User: How can a nanobody grip a site where greasy side chains lie among charges and exposed loop backbone? The target is a predicted 3'-5' exonuclease PolB-like domain-containing protein from a Deltaproteobacteria bacterium.

Target: MKIFFFDIETVPTEQSLRDSGVIGAQILLDEAEIIKKLSLSAATARILCLGYAIEPQPDSPVEILQGEETEIIRSFWKLAADCHLFVGHNILDFDLRFIYQRSIIHQIKPSREIPFTRFRNNPIYDTMHEWSKWGREHASLDLLARALGIPSPKEGLDGSKVYPYYCAGKLPDICDYCKRDVETVRQVYRRLTFAKQSSQSLIV

Starting nanobody: QLQLVESGGGLVQAGGSMRLSCAASRNSPIFMAGWHRQAPGKQRELVAKIIARSADYADSVKGRFTISRDNTKNTVYLQMNSLKVEDTAVYYCAAESIDTLRGYWGQGTQVTVSS

Computed backbone of the complex, before any changes:
Amino acid sequence: MKIFFFDIETVPTEQSLRDSGVIGAQILLDEAEIIKKLSLSAATARILCLGYAIEPQPDSPVEILQGEETEIIRSFWKLAADCHLFVGHNILDFDLRFIYQRSIIHQIKPSREIPFTRFRNNPIYDTMHEWSKWGREHASLDLLARALGIPSPKEGLDGSKVYPYYCAGKLPDICDYCKRDVETVRQVYRRLTFAKQSSQSLIV
Amino acid sequence: QLQLVESGGGLVQAGGSMRLSCAASRNSPIFMAGWHRQAPGKQRELVAKIIARSADYADSVKGRFTISRDNTKNTVYLQMNSLKVEDTAVYYCAAESIDTLRGYWGQGTQVTVSS
Repeated sequence: MKIFFFDIETVPTEQSLRDSGVIGAQILLDEAEIIKKLSLSAATARILCLGYAIEPQPDSPVEILQGEETEIIRSFWKLAADCHLFVGHNILDFDLRFIYQRSIIHQIKPSREIPFTRFRNNPIYDTMHEWSKWGREHASLDLLARALGIPSPKEGLDGSKVYPYYCAGKLPDICDYCKRDVETVRQVYRRLTFAKQSSQSLIV
Repeated sequence: QLQLVESGGGLVQAGGSMRLSCAASRNSPIFMAGWHRQAPGKQRELVAKIIARSADYADSVKGRFTISRDNTKNTVYLQMNSLKVEDTAVYYCAAESIDTLRGYWGQGTQVTVSS
């Protein structure tokens, strides 16, 4: 069983920044809230980077896809083609949906069908919904990791700061935070499923 | 907290050129920056701003002024060419800190264009 853990970081498209007035004759104040809103929609934003890890290699390093969005999307579908389970935090409502929507915009055919079925954990295992048991609770990944005692060396990168970081030439930092989030999702998944660690298991 | 220090102002004849500099605190990287000006008896107005690689200008300065930034020095520049008497104002640097996502202002530098 191949498990695909992933997370994306997004930024507004140049056109959406112009359409909203962030680029143009806007004043300097209050642009941060507009940028945050634009970054949440595939119609107004694009994938900046995608972090992933694929099991059954339990200690597999987290990898980063970055650069041209079309190449990120093509690489995602190539990797996804033979995976059985897709795991992430809020991926049902954001990351995986965003990837599909950007695939449509670029006319890149998905390599497979992944049904977006609510109240299920296969083939999409969303750690936010599995933690809440599909309730109204929306625990952040950082909050959930802290509740589970999963080590987090620093605060994560708030999504509202992704575009400011990108503008400041801090793409490597964004990618590092993305990789940390994927590793955190992997550890959260193991806790939620009562899965055995890569260390020995004495089942036999 | 971000600190902004403007320099480069002074007296210049009409038709001349001048470059303003705005140095930001090295440990406080900036997200976006801009220049505003306030002429005597008038309200402060945006002159130019820069976010990422995109620069925007007030109509009154397009083609004459150029905003740029040097991220290694954490400094923003305003190159002002073909200066007019109407460009006489106190010029203020403004920038948003990445860390706080809040705007900060410099103390201002006087630019005087004589005929």

Reply: It has to cover nonpolar surface while finding partners for the polar groups it buries. All structures and outcomes here are computed rather than measured, with each effect judged by comparing predicted interfaces. Numbering is sequential along each chain, without an antibody scheme, and each mutant is built on and compared with the best design so far.

User: What do binder substitutions D56N and I98L do?

Reply: Predicted affinity falls. Originally, D56 in CDR2 lies against target I23 and G24 and hydrogen-bonds to the G24 backbone, while I98 in CDR3 rests on target P164 and Y165. The mutant cannot be placed reliably, so the cause is unclear.

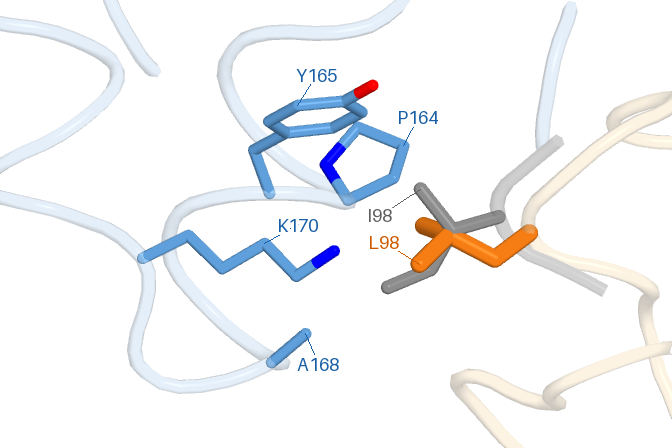
I98L near target P164 and Y165, with the old side chain gray, the new one orange and target residues blue. In every panel, a dashed line is a polar contact in that particular model; a bond that most other predictions lack is treated as absent in the text.

User: And A52K with G103E?

Reply: The predicted effect is negative. A52 in CDR2 sits against target C167, and G103 in CDR3 grazes target L29. Long, charged replacements might crowd or repel their neighbours, but there is no dependable pose to confirm that.

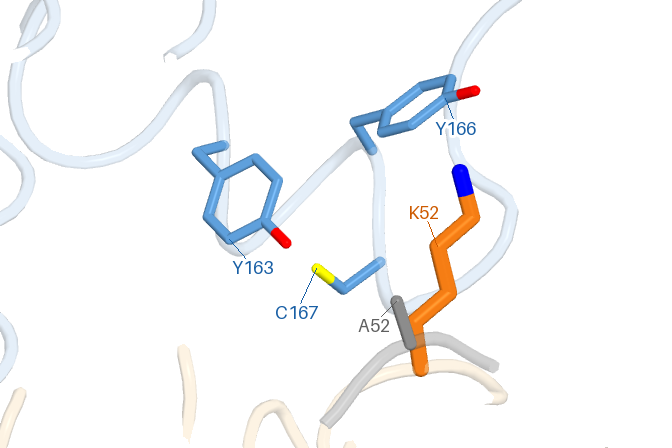
A52K laid onto the earlier design's pose, near target Y163, Y166 and C167.

User: What about F31A and I98Y?

Reply: The modelled interaction gets weaker. F31 in CDR1 nestles among target I35, P164 and C167, a nonpolar patch that alanine would probably leave uncovered. However, position 98 also gains bulk, and the mutant's placement is uncertain.

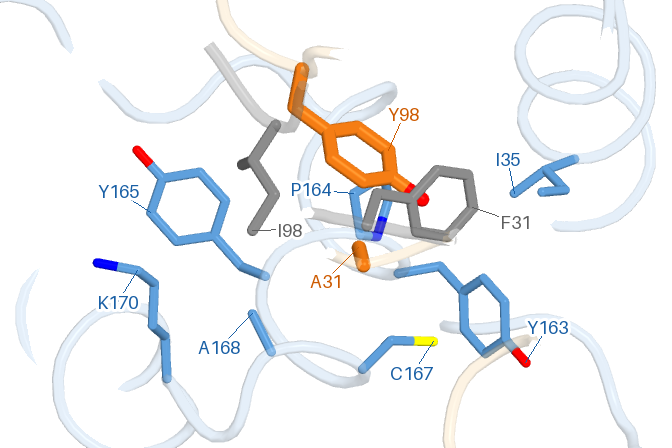
F31A and I98Y laid onto the earlier design's pose, near target I35, P164, Y165 and C167.

User: How does D56H with A94M fare?

Reply: Predicted affinity falls, so the starting sequence remains the best design so far. Histidine replaces the aspartate bonded to target G24, and methionine enlarges a CDR3 residue that only brushes target L28. No trustworthy pose emerges to explain the result.

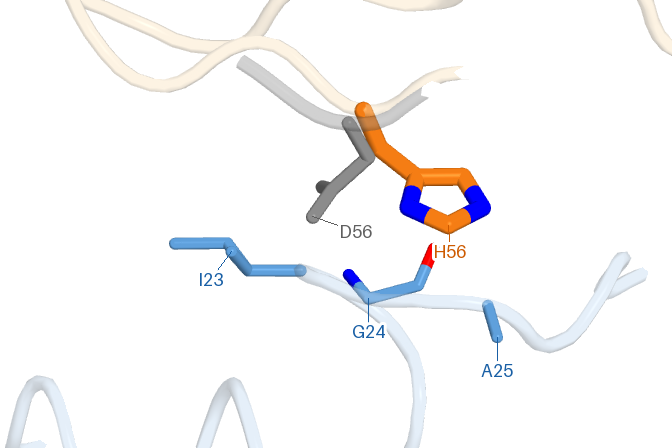
D56H beside target I23, G24 and A25.

User: What happens with A52G and S54Y?

Reply: The modelled interaction gets stronger, and both CDR2 substitutions carry forward. S54 hardly reaches target R18 and I23, whereas Y54 lies against target E14 and I23 and hydrogen-bonds to E14. G52 keeps only a glancing contact with target C167. Tyrosine's ring and hydroxyl plausibly suit this mixed surface, though its contribution is not isolated.

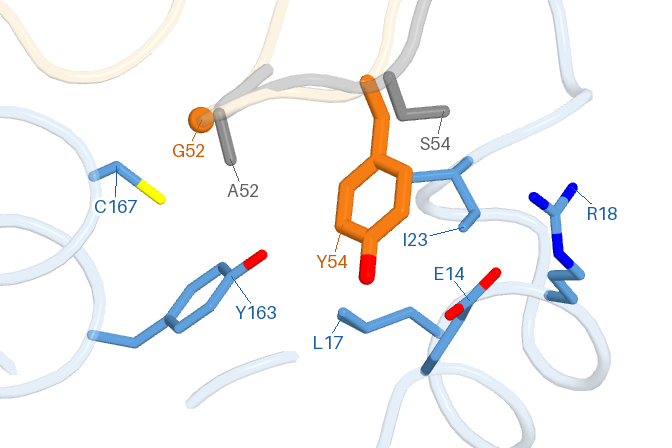
S54Y and A52G with target E14, R18, I23 and C167.

User: And I30V with F31W?

Reply: Predicted affinity rises sharply, and this mutant becomes the best design so far. V30, like isoleucine, just skims target A168. W31 keeps the contacts with target I35, P164 and C167 and adds A32. The larger ring probably fills the patch better, although the two CDR1 changes come together. The gain comes despite binder I51 losing target Y163 and binder N71 losing its contact and hydrogen bond with target A168.

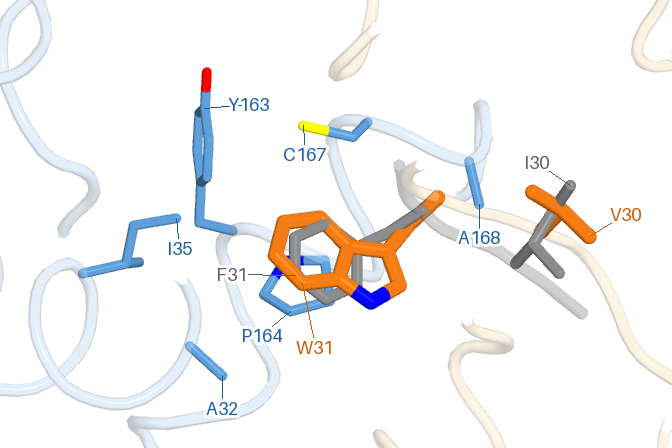
F31W and I30V with target A32, I35, P164, C167 and A168.

User: What do P29V and K49N do?

Reply: Their predicted effect is negative. Position 29 in CDR1 touches target K170 either way. K49 in CDR2, however, hydrogen-bonds to the backbone of target V22, A25 and I27 and forms a salt bridge with E31, while N49 scarcely reaches A25. Asparagine seems to lack the length and charge for that network. Binder W31 also trades target A32 for Y163, and binder M32 loses target E31.

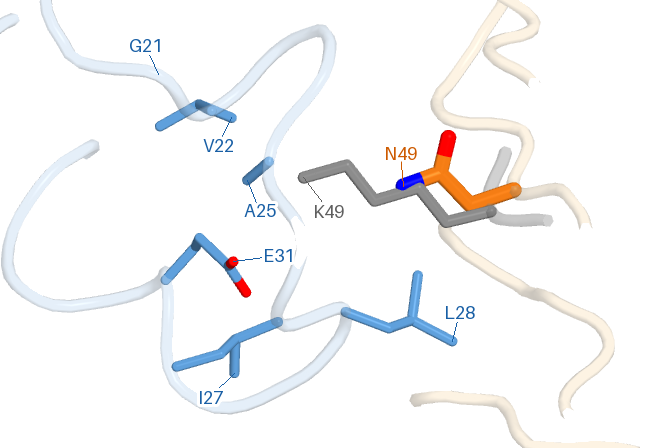
K49N among target V22, A25, I27 and E31.

User: How about W31L and I98Q?

Reply: The modelled interaction gets much weaker. Both original side chains meet the target around P164. A smaller residue at 31 and a polar one at 98 may erode that nonpolar contact, but the mutant has no reliable placement.

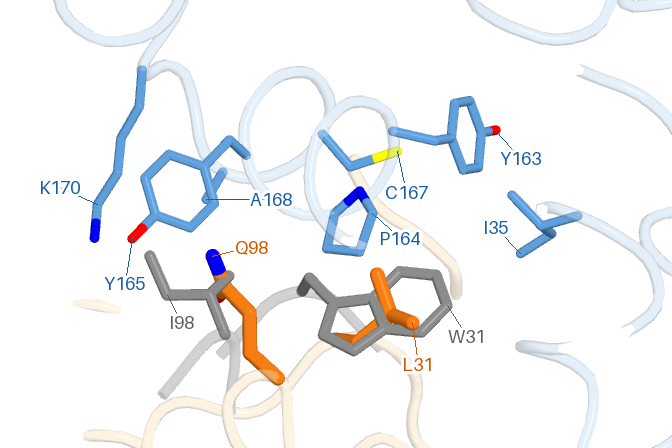
W31L and I98Q near target I35, P164, Y165 and C167.

User: And G52Q with Y57L?

Reply: Predicted affinity falls. Q52 reaches target Y166 and C167, where glycine only grazes C167. Also in CDR2, the backbone hydrogen bond from Y57 to target Q26 disappears, and L57 makes no lasting contact. Leucine has the same backbone groups, so that loss may reflect a local shift.

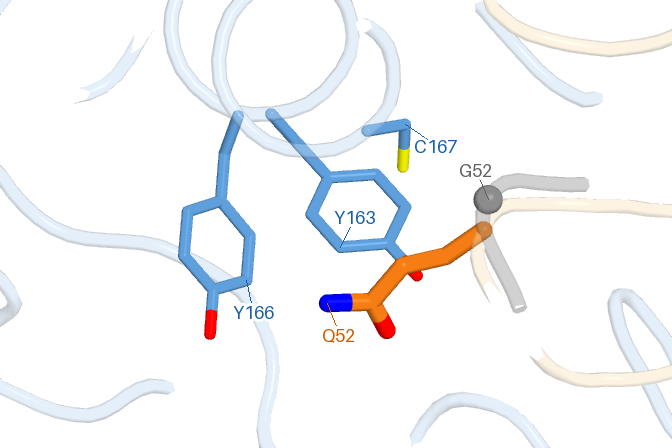
G52Q beside target Y163, Y166 and C167.

User: What comes of W31L with L101Q?

Reply: The predicted effect is strongly negative. L101 in CDR3 rests on target K161 and P164, adjoining the patch under W31. Lost nonpolar coverage is a reasonable guess, though the new contacts are unresolved. Both W31L mutants fare badly, which casts suspicion on that substitution without isolating it.

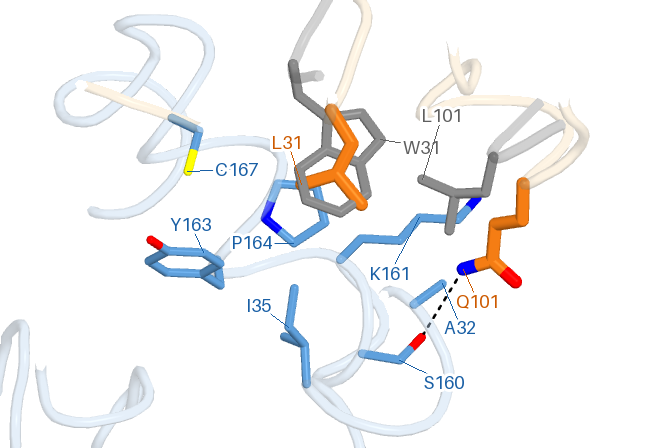
W31L and L101Q near target A32, I35, K161 and P164.

User: What about Y54N and D56R?

Reply: Predicted affinity falls steeply. N54 still hydrogen-bonds to target E14 and touches I23, but no longer lies against E14. R56 stays on target I23 and G24 without the backbone hydrogen bond, perhaps because arginine's side chain cannot accept one as aspartate does. These modest losses only partly explain so large a drop.

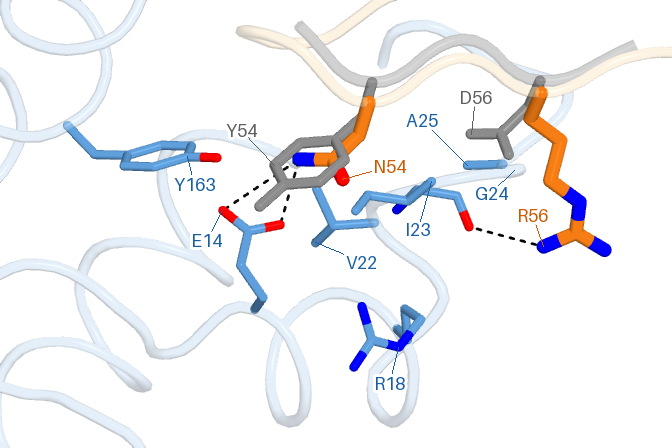
Y54N and D56R with target E14, I23 and G24.

User: And P29N with I98E?

Reply: The modelled interaction gets weaker. N29 exchanges contact with target K170 for a hydrogen bond to the A168 backbone. E98 retains target P164 and Y165, adds A168 and forms a salt bridge with K170. Further hydrogen bonds appear elsewhere, so the contacts do not explain the result. Stripping water from glutamate or losing proline's rigidity might offset the gains.

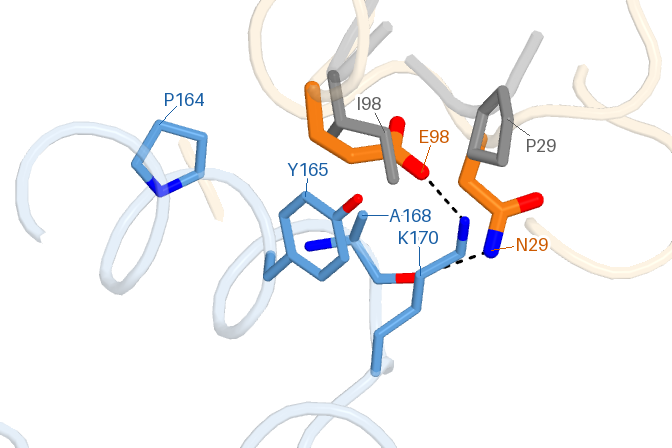
I98E and P29N with target P164, Y165, A168 and K170.

User: How do K49I and Y54F fare?

Reply: The predicted effect is negative by a wide margin. I49 touches target I23 and L28 but cannot make lysine's hydrogen bonds or salt bridge. F54, lacking the hydroxyl, leaves target E14 for L17 and R18. The nanobody shifts, and its D56 loses the bond to target G24. This suggests that the polar contacts help hold CDR2 in position.

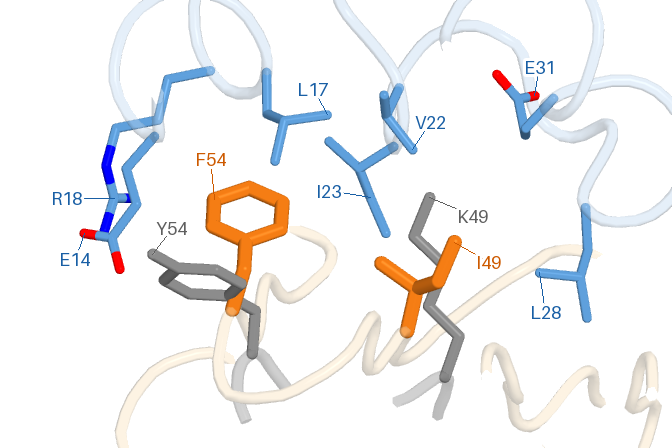
K49I and Y54F with target E14, L17, R18, I23, L28 and E31.

User: What do D99E and G103R do?

Reply: Predicted affinity rises, and both CDR3 substitutions are kept. G103 has no stable contact in the best design so far, whereas R103 lies along target L28, hydrogen-bonds to the L29 backbone and forms a salt bridge with E31. E99 bonds through its own backbone to target K161, which D99 only brushes. Binder K49 loses its bond to target A25, and binder E96 comes near the like-charged target E31. Arginine may ease that repulsion, but the credit belongs to the pair.

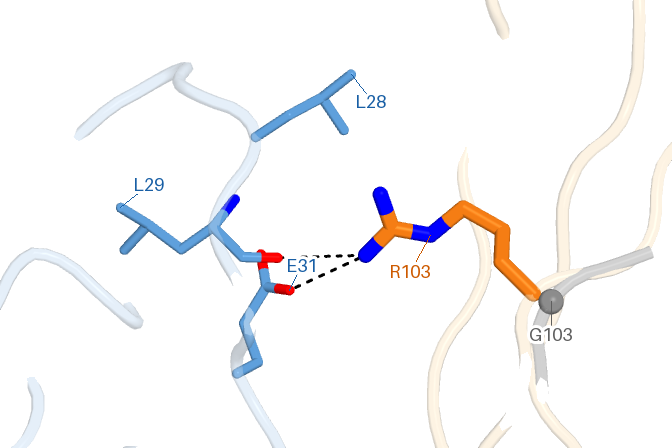
G103R beside target L28, L29 and E31.

User: And W31Q with G52W?

Reply: The modelled interaction gets far weaker. Glutamine replaces the ring spanning target E31, A32, I35, P164 and C167, while tryptophan adds bulk near C167. Lost coverage and crowding are both plausible, but no reliable pose distinguishes them.

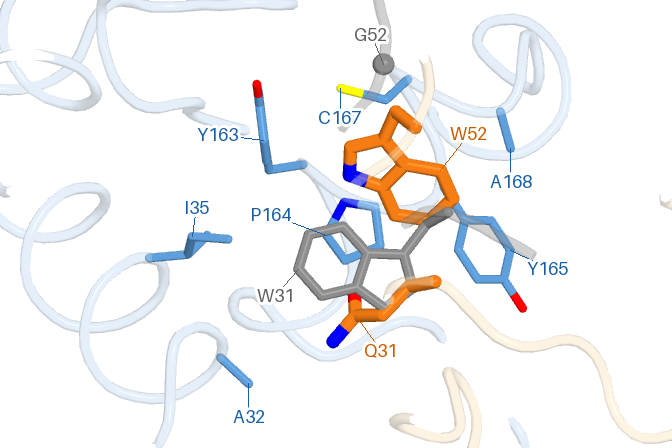
W31Q and G52W near target A32, I35, P164 and C167.

User: Which design is best overall?

Reply: The one carrying I30V, F31W, A52G, S54Y, D99E and G103R. Its interface is confidently modelled, and its predicted affinity is far above that of the start.

Its sequence: QLQLVESGGGLVQAGGSMRLSCAASRNSPVWMAGWHRQAPGKQRELVAKIIGRYADYADSVKGRFTISRDNTKNTVYLQMNSLKVEDTAVYYCAAESIETLRRYWGQGTQVTVSS

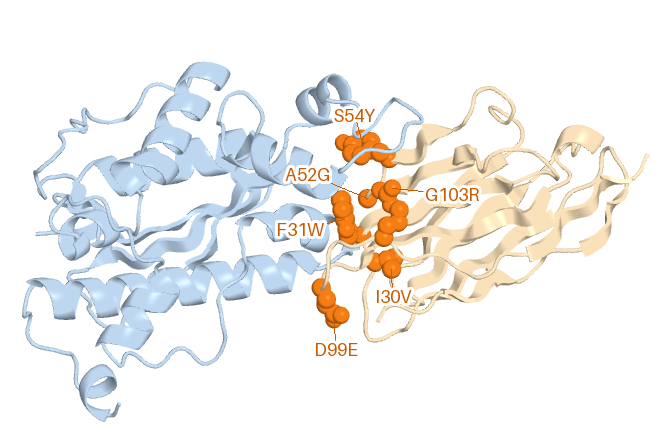
The whole final complex, with the target pale blue, the binder pale orange and side chains that differ from the start as orange spheres.

User: What does this target want from a binder?

Reply: Because substitutions come in pairs, preferences at single positions are inferences. The predictions favor a large aromatic residue at binder position 31, preferably tryptophan, over target I35, P164 and C167, with nonpolar I98 and L101 alongside.

Around that patch, they favor precise polar partners: K49 for the target's loop backbone and E31, D56 for the backbone of target G24, Y54 for target E14 and I23, and R103 for target L28, L29 and E31.

They disfavor shrinking binder position 31, enlarging 52, or replacing K49, Y54, D56 or I98, even where a replacement looks conservative or adds contacts.